# Designing a nanobody against a DUF1275 domain-containing protein

The target was a DUF1275 domain-containing protein from leotiomyceta.

Target sequence: MRDESHLRNILLPHKCHLMASRLSHLGDAISLLIAGLYTVAGQAHFTDRLTPDLASNIETMTQNTYVAFGGLGMNYAPFKQFLGAFDLGAAILLWRRPTRRAGLLTAVIGFGGGLYGQISTGKDITQVAAFLGLALVGLLCSR

Starting nanobody, numbered sequentially along the chain: EVQLVESGGGLVQAGGSLRLSCVASGIIPDDSFLAWYRQPPGNERDWVATIKESITNYADSVKGRFTVSRDNAKNTLYLQMNSLEPEDTATYYCWDPDNQIWGQGTLVTVSS

A model of the two together, with the target as the first chain:
Amino acid sequence: MRDESHLRNILLPHKCHLMASRLSHLGDAISLLIAGLYTVAGQAHFTDRLTPDLASNIETMTQNTYVAFGGLGMNYAPFKQFLGAFDLGAAILLWRRPTRRAGLLTAVIGFGGGLYGQISTGKDITQVAAFLGLALVGLLCSR
Amino acid sequence: EVQLVESGGGLVQAGGSLRLSCVASGIIPDDSFLAWYRQPPGNERDWVATIKESITNYADSVKGRFTVSRDNAKNTLYLQMNSLEPEDTATYYCWDPDNQIWGQGTLVTVSS
Repeated sequence: MRDESHLRNILLPHKCHLMASRLSHLGDAISLLIAGLYTVAGQAHFTDRLTPDLASNIETMTQNTYVAFGGLGMNYAPFKQFLGAFDLGAAILLWRRPTRRAGLLTAVIGFGGGLYGQISTGKDITQVAAFLGLALVGLLCSR
Repeated sequence: EVQLVESGGGLVQAGGSLRLSCVASGIIPDDSFLAWYRQPPGNERDWVATIKESITNYADSVKGRFTVSRDNAKNTLYLQMNSLEPEDTATYYCWDPDNQIWGQGTLVTVSS
């Protein structure tokens, strides 16, 4: 009886270490996926040469966001540039391991803002809500 | 100084069509962001449509019935309104956020 309990006690730290490692790897995987998405979306605010269909979709979402937030008091062109810089900045934070948690928080803010923009203009929210959920899972997995 | 002047409003029966125009008195860049809004009687101003270059966007309540377009040679923004409903009754405004300018509005009344 006592020898079996002793063996279990030896093995418990190993199982906790493996579980923590799996959660850390999941958080890293989510962060890199979101970093890629924000890189591609961020460049699409500035050019349509690399991803023309995405740039068209991003323009529509930017119009929705501008309408929803009153452009934060900006004219449209500076507002669009701000969103592009925000996306690329979030991508940089997510790409680097030391800043990954800050990048996930930034992504939650970005996807949350996008969600509000879609709700306010009566547009489909499925994709942005899914990405917001993914970013929140990434935060829970990161430490 | 740029001024925006809407025209084309009026009384129309449900199911009818109208085309609104918004003429700018100054030069507006060909790639500028322009919009249509409307204010129903006794209500807040609501977004209707936006256009930048060839990219158009519409509120769900008007999608498929309204078409925004622009003629840069005439410095004019258009809103083609088809299949009008009494709920479309409002004062319609054009908006140029890059110059922070609203038009004076044109009244559209849709009767049953």

All structures and effects on binding described here were computed, not measured.

## CDR2 and the neighboring loops

The first design combined S32A in CDR1 with T56S/Y58L in CDR2, and computed binding went up. Unlike the starting nanobody, it could be placed on the target with confidence. Binder L58 formed a backbone hydrogen bond to target K123, binder S56 grazed target Q63, and A32 made no lasting contact. No single replacement could be credited, and the combination became the working design.

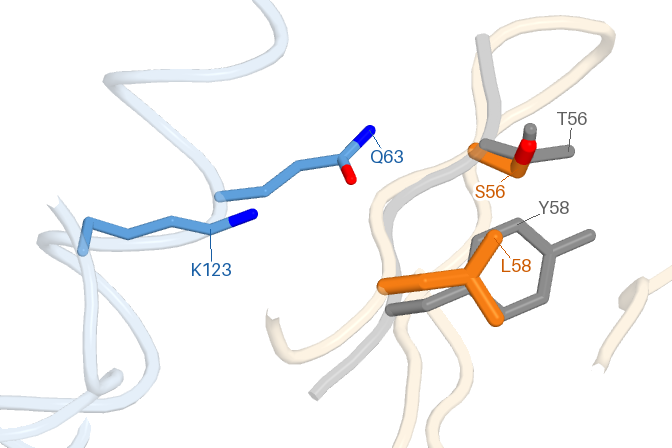
Y58L and T56S with target Q63 and K123, showing old side chains in gray, new ones in orange and target residues in blue. In every panel, a dashed line is a polar contact in that particular model; only those that persist from model to model count as bonds in the text.

I55V, in CDR2, was predicted to be deleterious. The isoleucine had rested against target S56 and E59 while its backbone hydrogen-bonded to Q63. With valine, the complex had no reliable arrangement. Valine is one carbon shorter and may have reached the target helix less well.

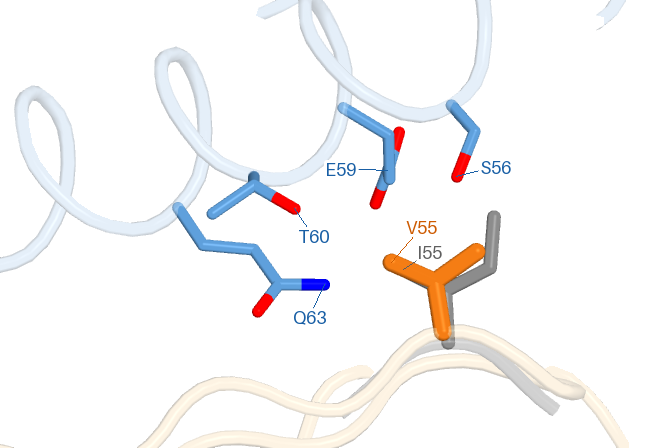
I55V beside target S56, E59, T60 and Q63.

With F33Y/S56D/P97V, computed binding fell sharply. Binder F33 had nestled among target Q63, Y66 and Y76, and P97 in CDR3 had lain against Y66. The variant could not be placed reliably, and the added hydroxyl, the new charge and the loss of proline's rigidity were all possible causes.

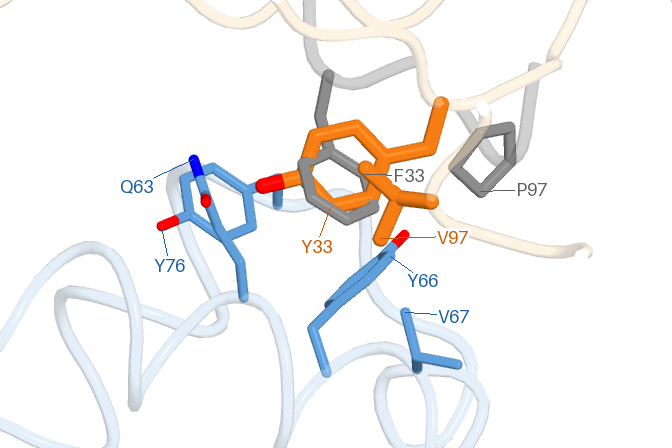
F33Y and P97V with target Q63, Y66, V67 and Y76.

I55L was predicted to be strongly deleterious, and it left the binding mode uncertain. Leucine has the same atoms as isoleucine but branches farther from the backbone. The fit against target S56 and E59 therefore seemed to depend on shape as well as size.

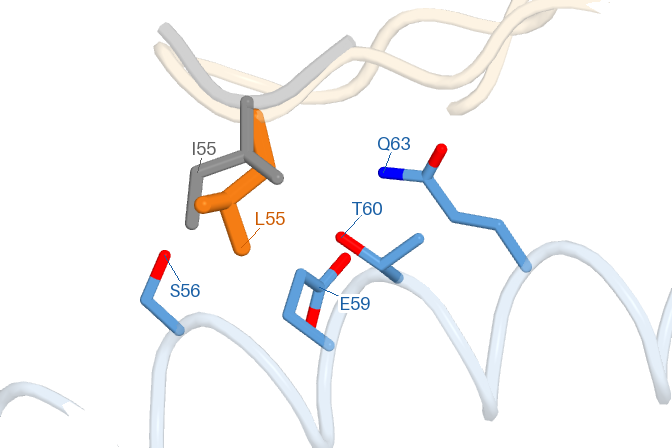
I55L, laid onto the earlier design's pose, with target S56, E59, T60 and Q63.

## The surface from target E59 to Y76

Computed binding went down with D98Q in CDR3. The aspartate had touched target N75 and hydrogen-bonded to the backbone of Y76, whereas the glutamine variant found no dependable position. A short carboxylate is well suited to accepting a bond from a backbone NH, and the longer, neutral amide probably did this less well.

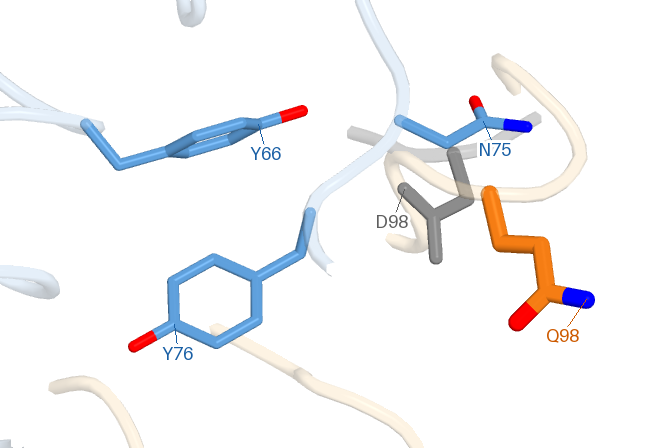
D98Q near target Y66, N75 and Y76.

The replacement I55M also lowered computed binding, with no well-defined complex to inspect. Methionine is hydrophobic but unbranched and flexible. Taken with valine and leucine, it suggested that the surface at target S56 and E59 suited isoleucine's particular length and branching.

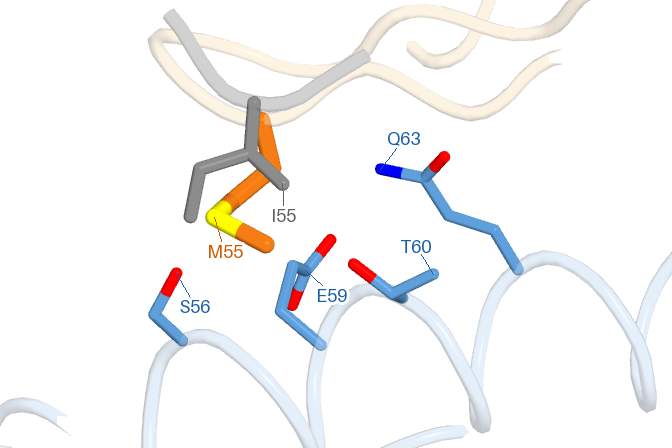
I55M, superimposed on the earlier design's pose, with target S56, E59, T60 and Q63.

For F33K/I51Q/S56H, the predicted effect was strongly deleterious. Binder I51 and S56 had only brushed target Q63, while F33 had also met the rings of Y66 and Y76. Putting a charge in place of that aromatic ring was a plausible cause, but the three replacements were not separated and the variant's placement was unreliable.

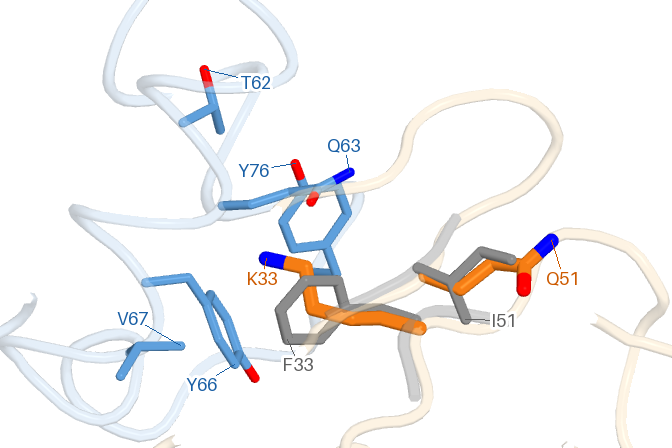
F33K and I51Q, laid onto the earlier design's pose, with target T62, Q63, Y66, V67 and Y76.

N57Y, in CDR2, brought a large drop in computed binding. The asparagine had sat against target T60, hydrogen-bonding to its backbone and to N64 and K123. The tyrosine variant had no convincing binding mode. A compact amide can donate and accept hydrogen bonds at once, and a bulky ring probably could not take its place in this polar network.

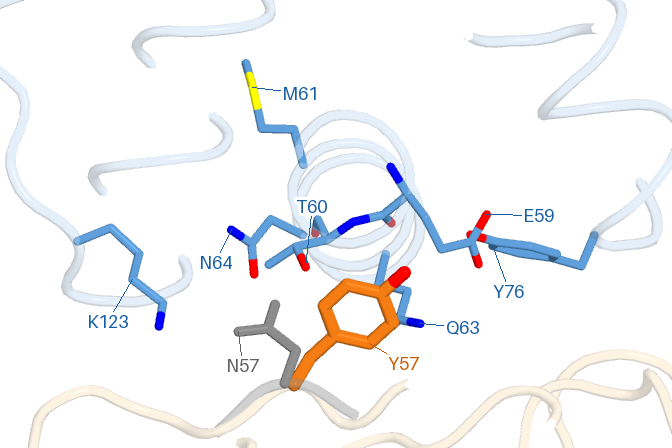
N57Y, overlaid on the earlier design's pose, among target E59, T60, M61, Q63, N64, Y76 and K123.

## Binder positions 50 to 52 and their surroundings

K52H, in CDR2, was predicted to be beneficial. Lysine had leaned on target Y76. Histidine kept that contact, reached target E59 and hydrogen-bonded to it. Its flat, polar ring apparently suited a site bordered by both an aromatic residue and an acid. H52 joined the working design.

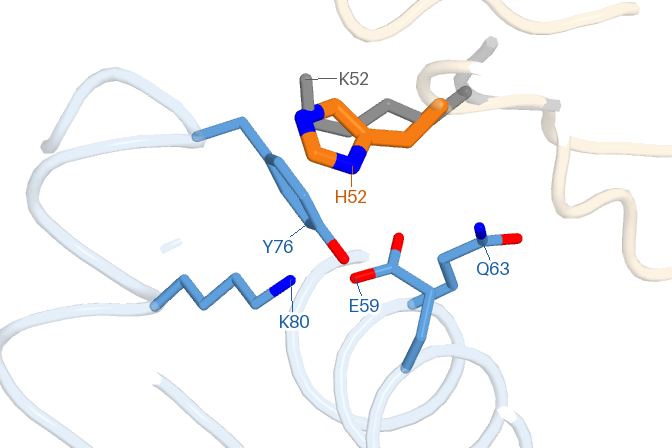
K52H with target E59, Q63, Y76 and K80.

Computed binding rose again with T50S, also in CDR2, and this replacement was carried forward. Serine kept threonine's hydrogen bond to target Q63 but lay less closely against it. Elsewhere, binder W95 gained contact with target Y66, while binder D60 lost a salt bridge to target K123. These contacts did not clearly explain the gain.

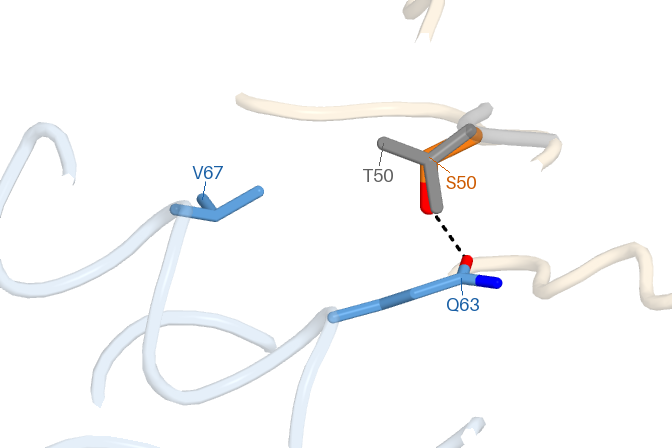
T50S beside target Q63 and V67.

The design I51F/H52F/P97K was predicted to be strongly deleterious. Binder F51, like the isoleucine, scarcely met target Q63. F52 still touched target Y76 but lost histidine's contact and hydrogen bond with E59. K97 lay along target Y66 and G70 and bonded to the G70 backbone. Binder W95 left Y66, while other contacts appeared, including the D60 salt bridge. Losing the bond to E59 may have contributed, although no variant isolated it.

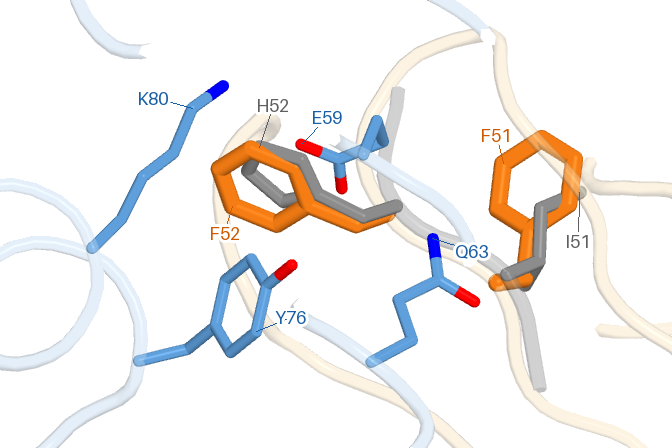
H52F and I51F with target E59, Q63, Y76 and K80.

On its own, F33Y lowered computed binding. Tyrosine met the same target residues as phenylalanine: Q63, Y66 and Y76. Binder N57 gained contact with Q63 and the D60 salt bridge returned, but W95 parted from Y66. The added hydroxyl found no hydrogen bond to the target, so it may have been partly buried without compensation.

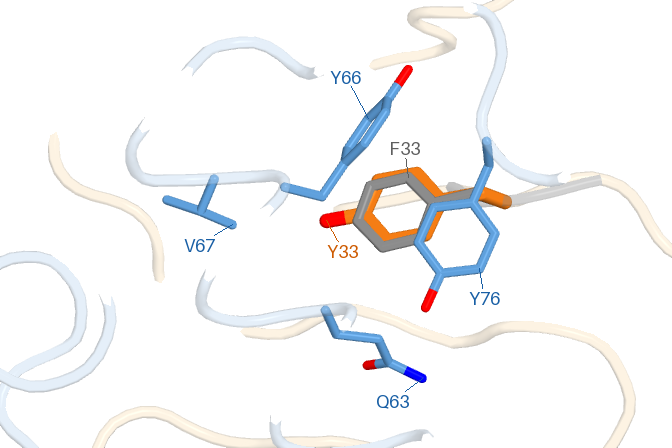
F33Y among target Q63, Y66, V67 and Y76.

## Around target Q63, Y66 and V67

S50Y was predicted to be beneficial and entered the working design. The tyrosine gave up serine's hydrogen bond to target Q63 and instead lay across Q63 and V67. Binder F33 now reached V67 too, and N57 bonded to Q63, while W47 lost contact with V67 and W95 with Y66. Covering the nonpolar valine with a ring, while another residue satisfied Q63, probably outweighed these losses. Since both serine and tyrosine had improved on threonine, size alone did not explain this position.

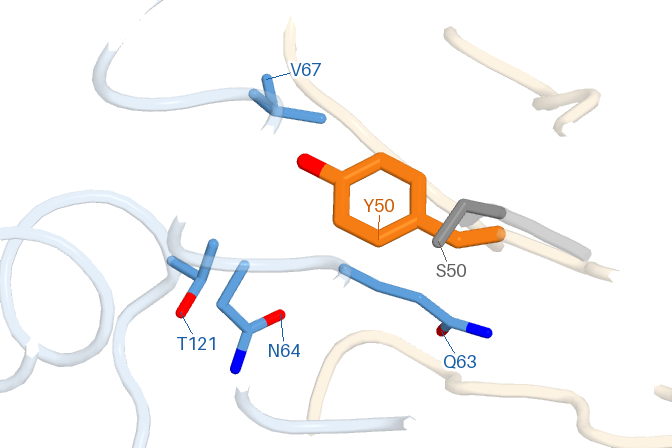
S50Y with target Q63, N64, V67 and T121.

Y50R sent computed binding steeply down. Arginine hydrogen-bonded to target Q63 and N64 but no longer covered V67. Binder N57 lost its bonds to N64 and the T60 backbone, and W47 lost its close fit against target T121. The long, charged side chain seemed to compete with N57, making new hydrogen bonds at the expense of existing ones.

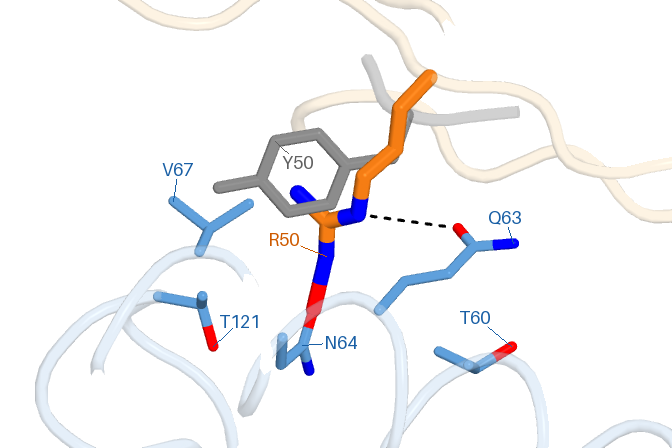
Y50R with target T60, Q63, N64, V67 and T121.

The replacement D98N was predicted to be strongly deleterious. In this working design, the aspartate hydrogen-bonded to target Y66 as well as to the Y76 backbone. Asparagine stayed beside target N75 but made neither bond. It is nearly the same size as aspartate, so this result and that of D98Q pointed to a need for the carboxylate, whose oxygens are both acceptors.

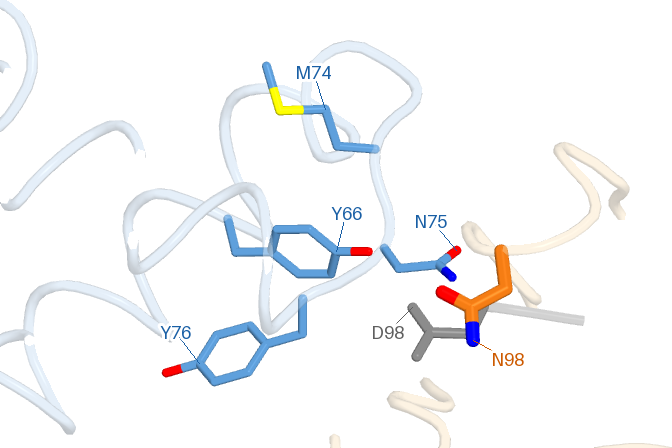
D98N with target Y66, M74, N75 and Y76.

With F33V, computed binding dropped greatly and the complex was no longer well defined. Phenylalanine had spanned target Q63, Y66, V67 and Y76. Valine is also nonpolar but was probably too small to bridge them.

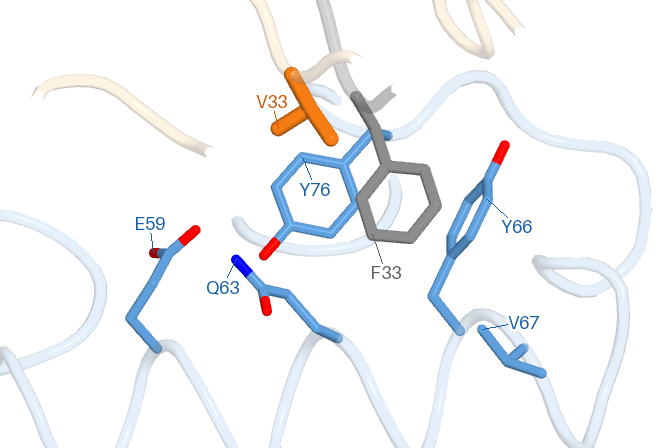
F33V with target E59, Q63, Y66, V67 and Y76.

## The complete interface

The best design overall carried S32A/T50Y/K52H/T56S/Y58L. Its interface was modelled with confidence, and its predicted binding was far better than that of the starting nanobody.

Final sequence: EVQLVESGGGLVQAGGSLRLSCVASGIIPDDAFLAWYRQPPGNERDWVAYIHESISNLADSVKGRFTVSRDNAKNTLYLQMNSLEPEDTATYYCWDPDNQIWGQGTLVTVSS

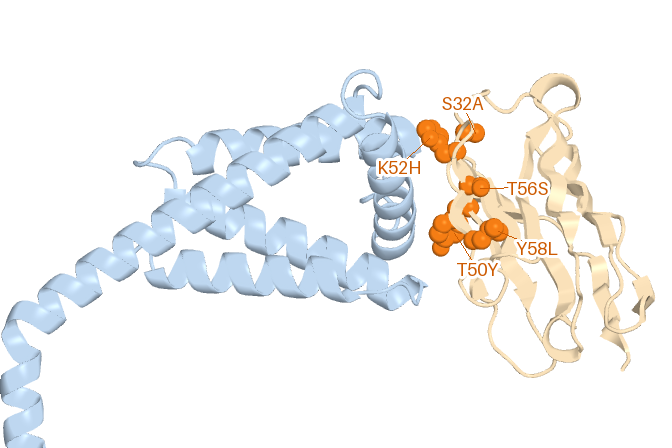
The final complex, with the target in pale blue, the binder in pale orange and side chains that differ from the start as orange spheres.

## What the predictions favor

Against the patch formed by target Q63, Y66, V67 and Y76, the predictions favored aromatic rings: phenylalanine at binder position 33 and tyrosine at 50. Near target E59, they favored histidine at 52, a ring able to hydrogen-bond, and isoleucine at 55. The polar sites called for short side chains, with asparagine at 57 bonding to target T60, Q63 and N64, and aspartate at 98 bonding to Y66 and the Y76 backbone.

Binder W95 and P97 added nonpolar contact with target V67 and Y66, respectively. W47, D60 and the L58 backbone engaged the region of target T121 and K123. None of these five positions was tested alone, so their preferences remained less certain.

The predictions argued against tyrosine or valine at 33, arginine at 50, a bulky ring at 57 and amides at 98. Even valine, leucine and methionine were disfavored at 55. At this site, a chemically similar side chain was often a poor substitute, and new hydrogen bonds did not guarantee higher computed binding when existing contacts were lost.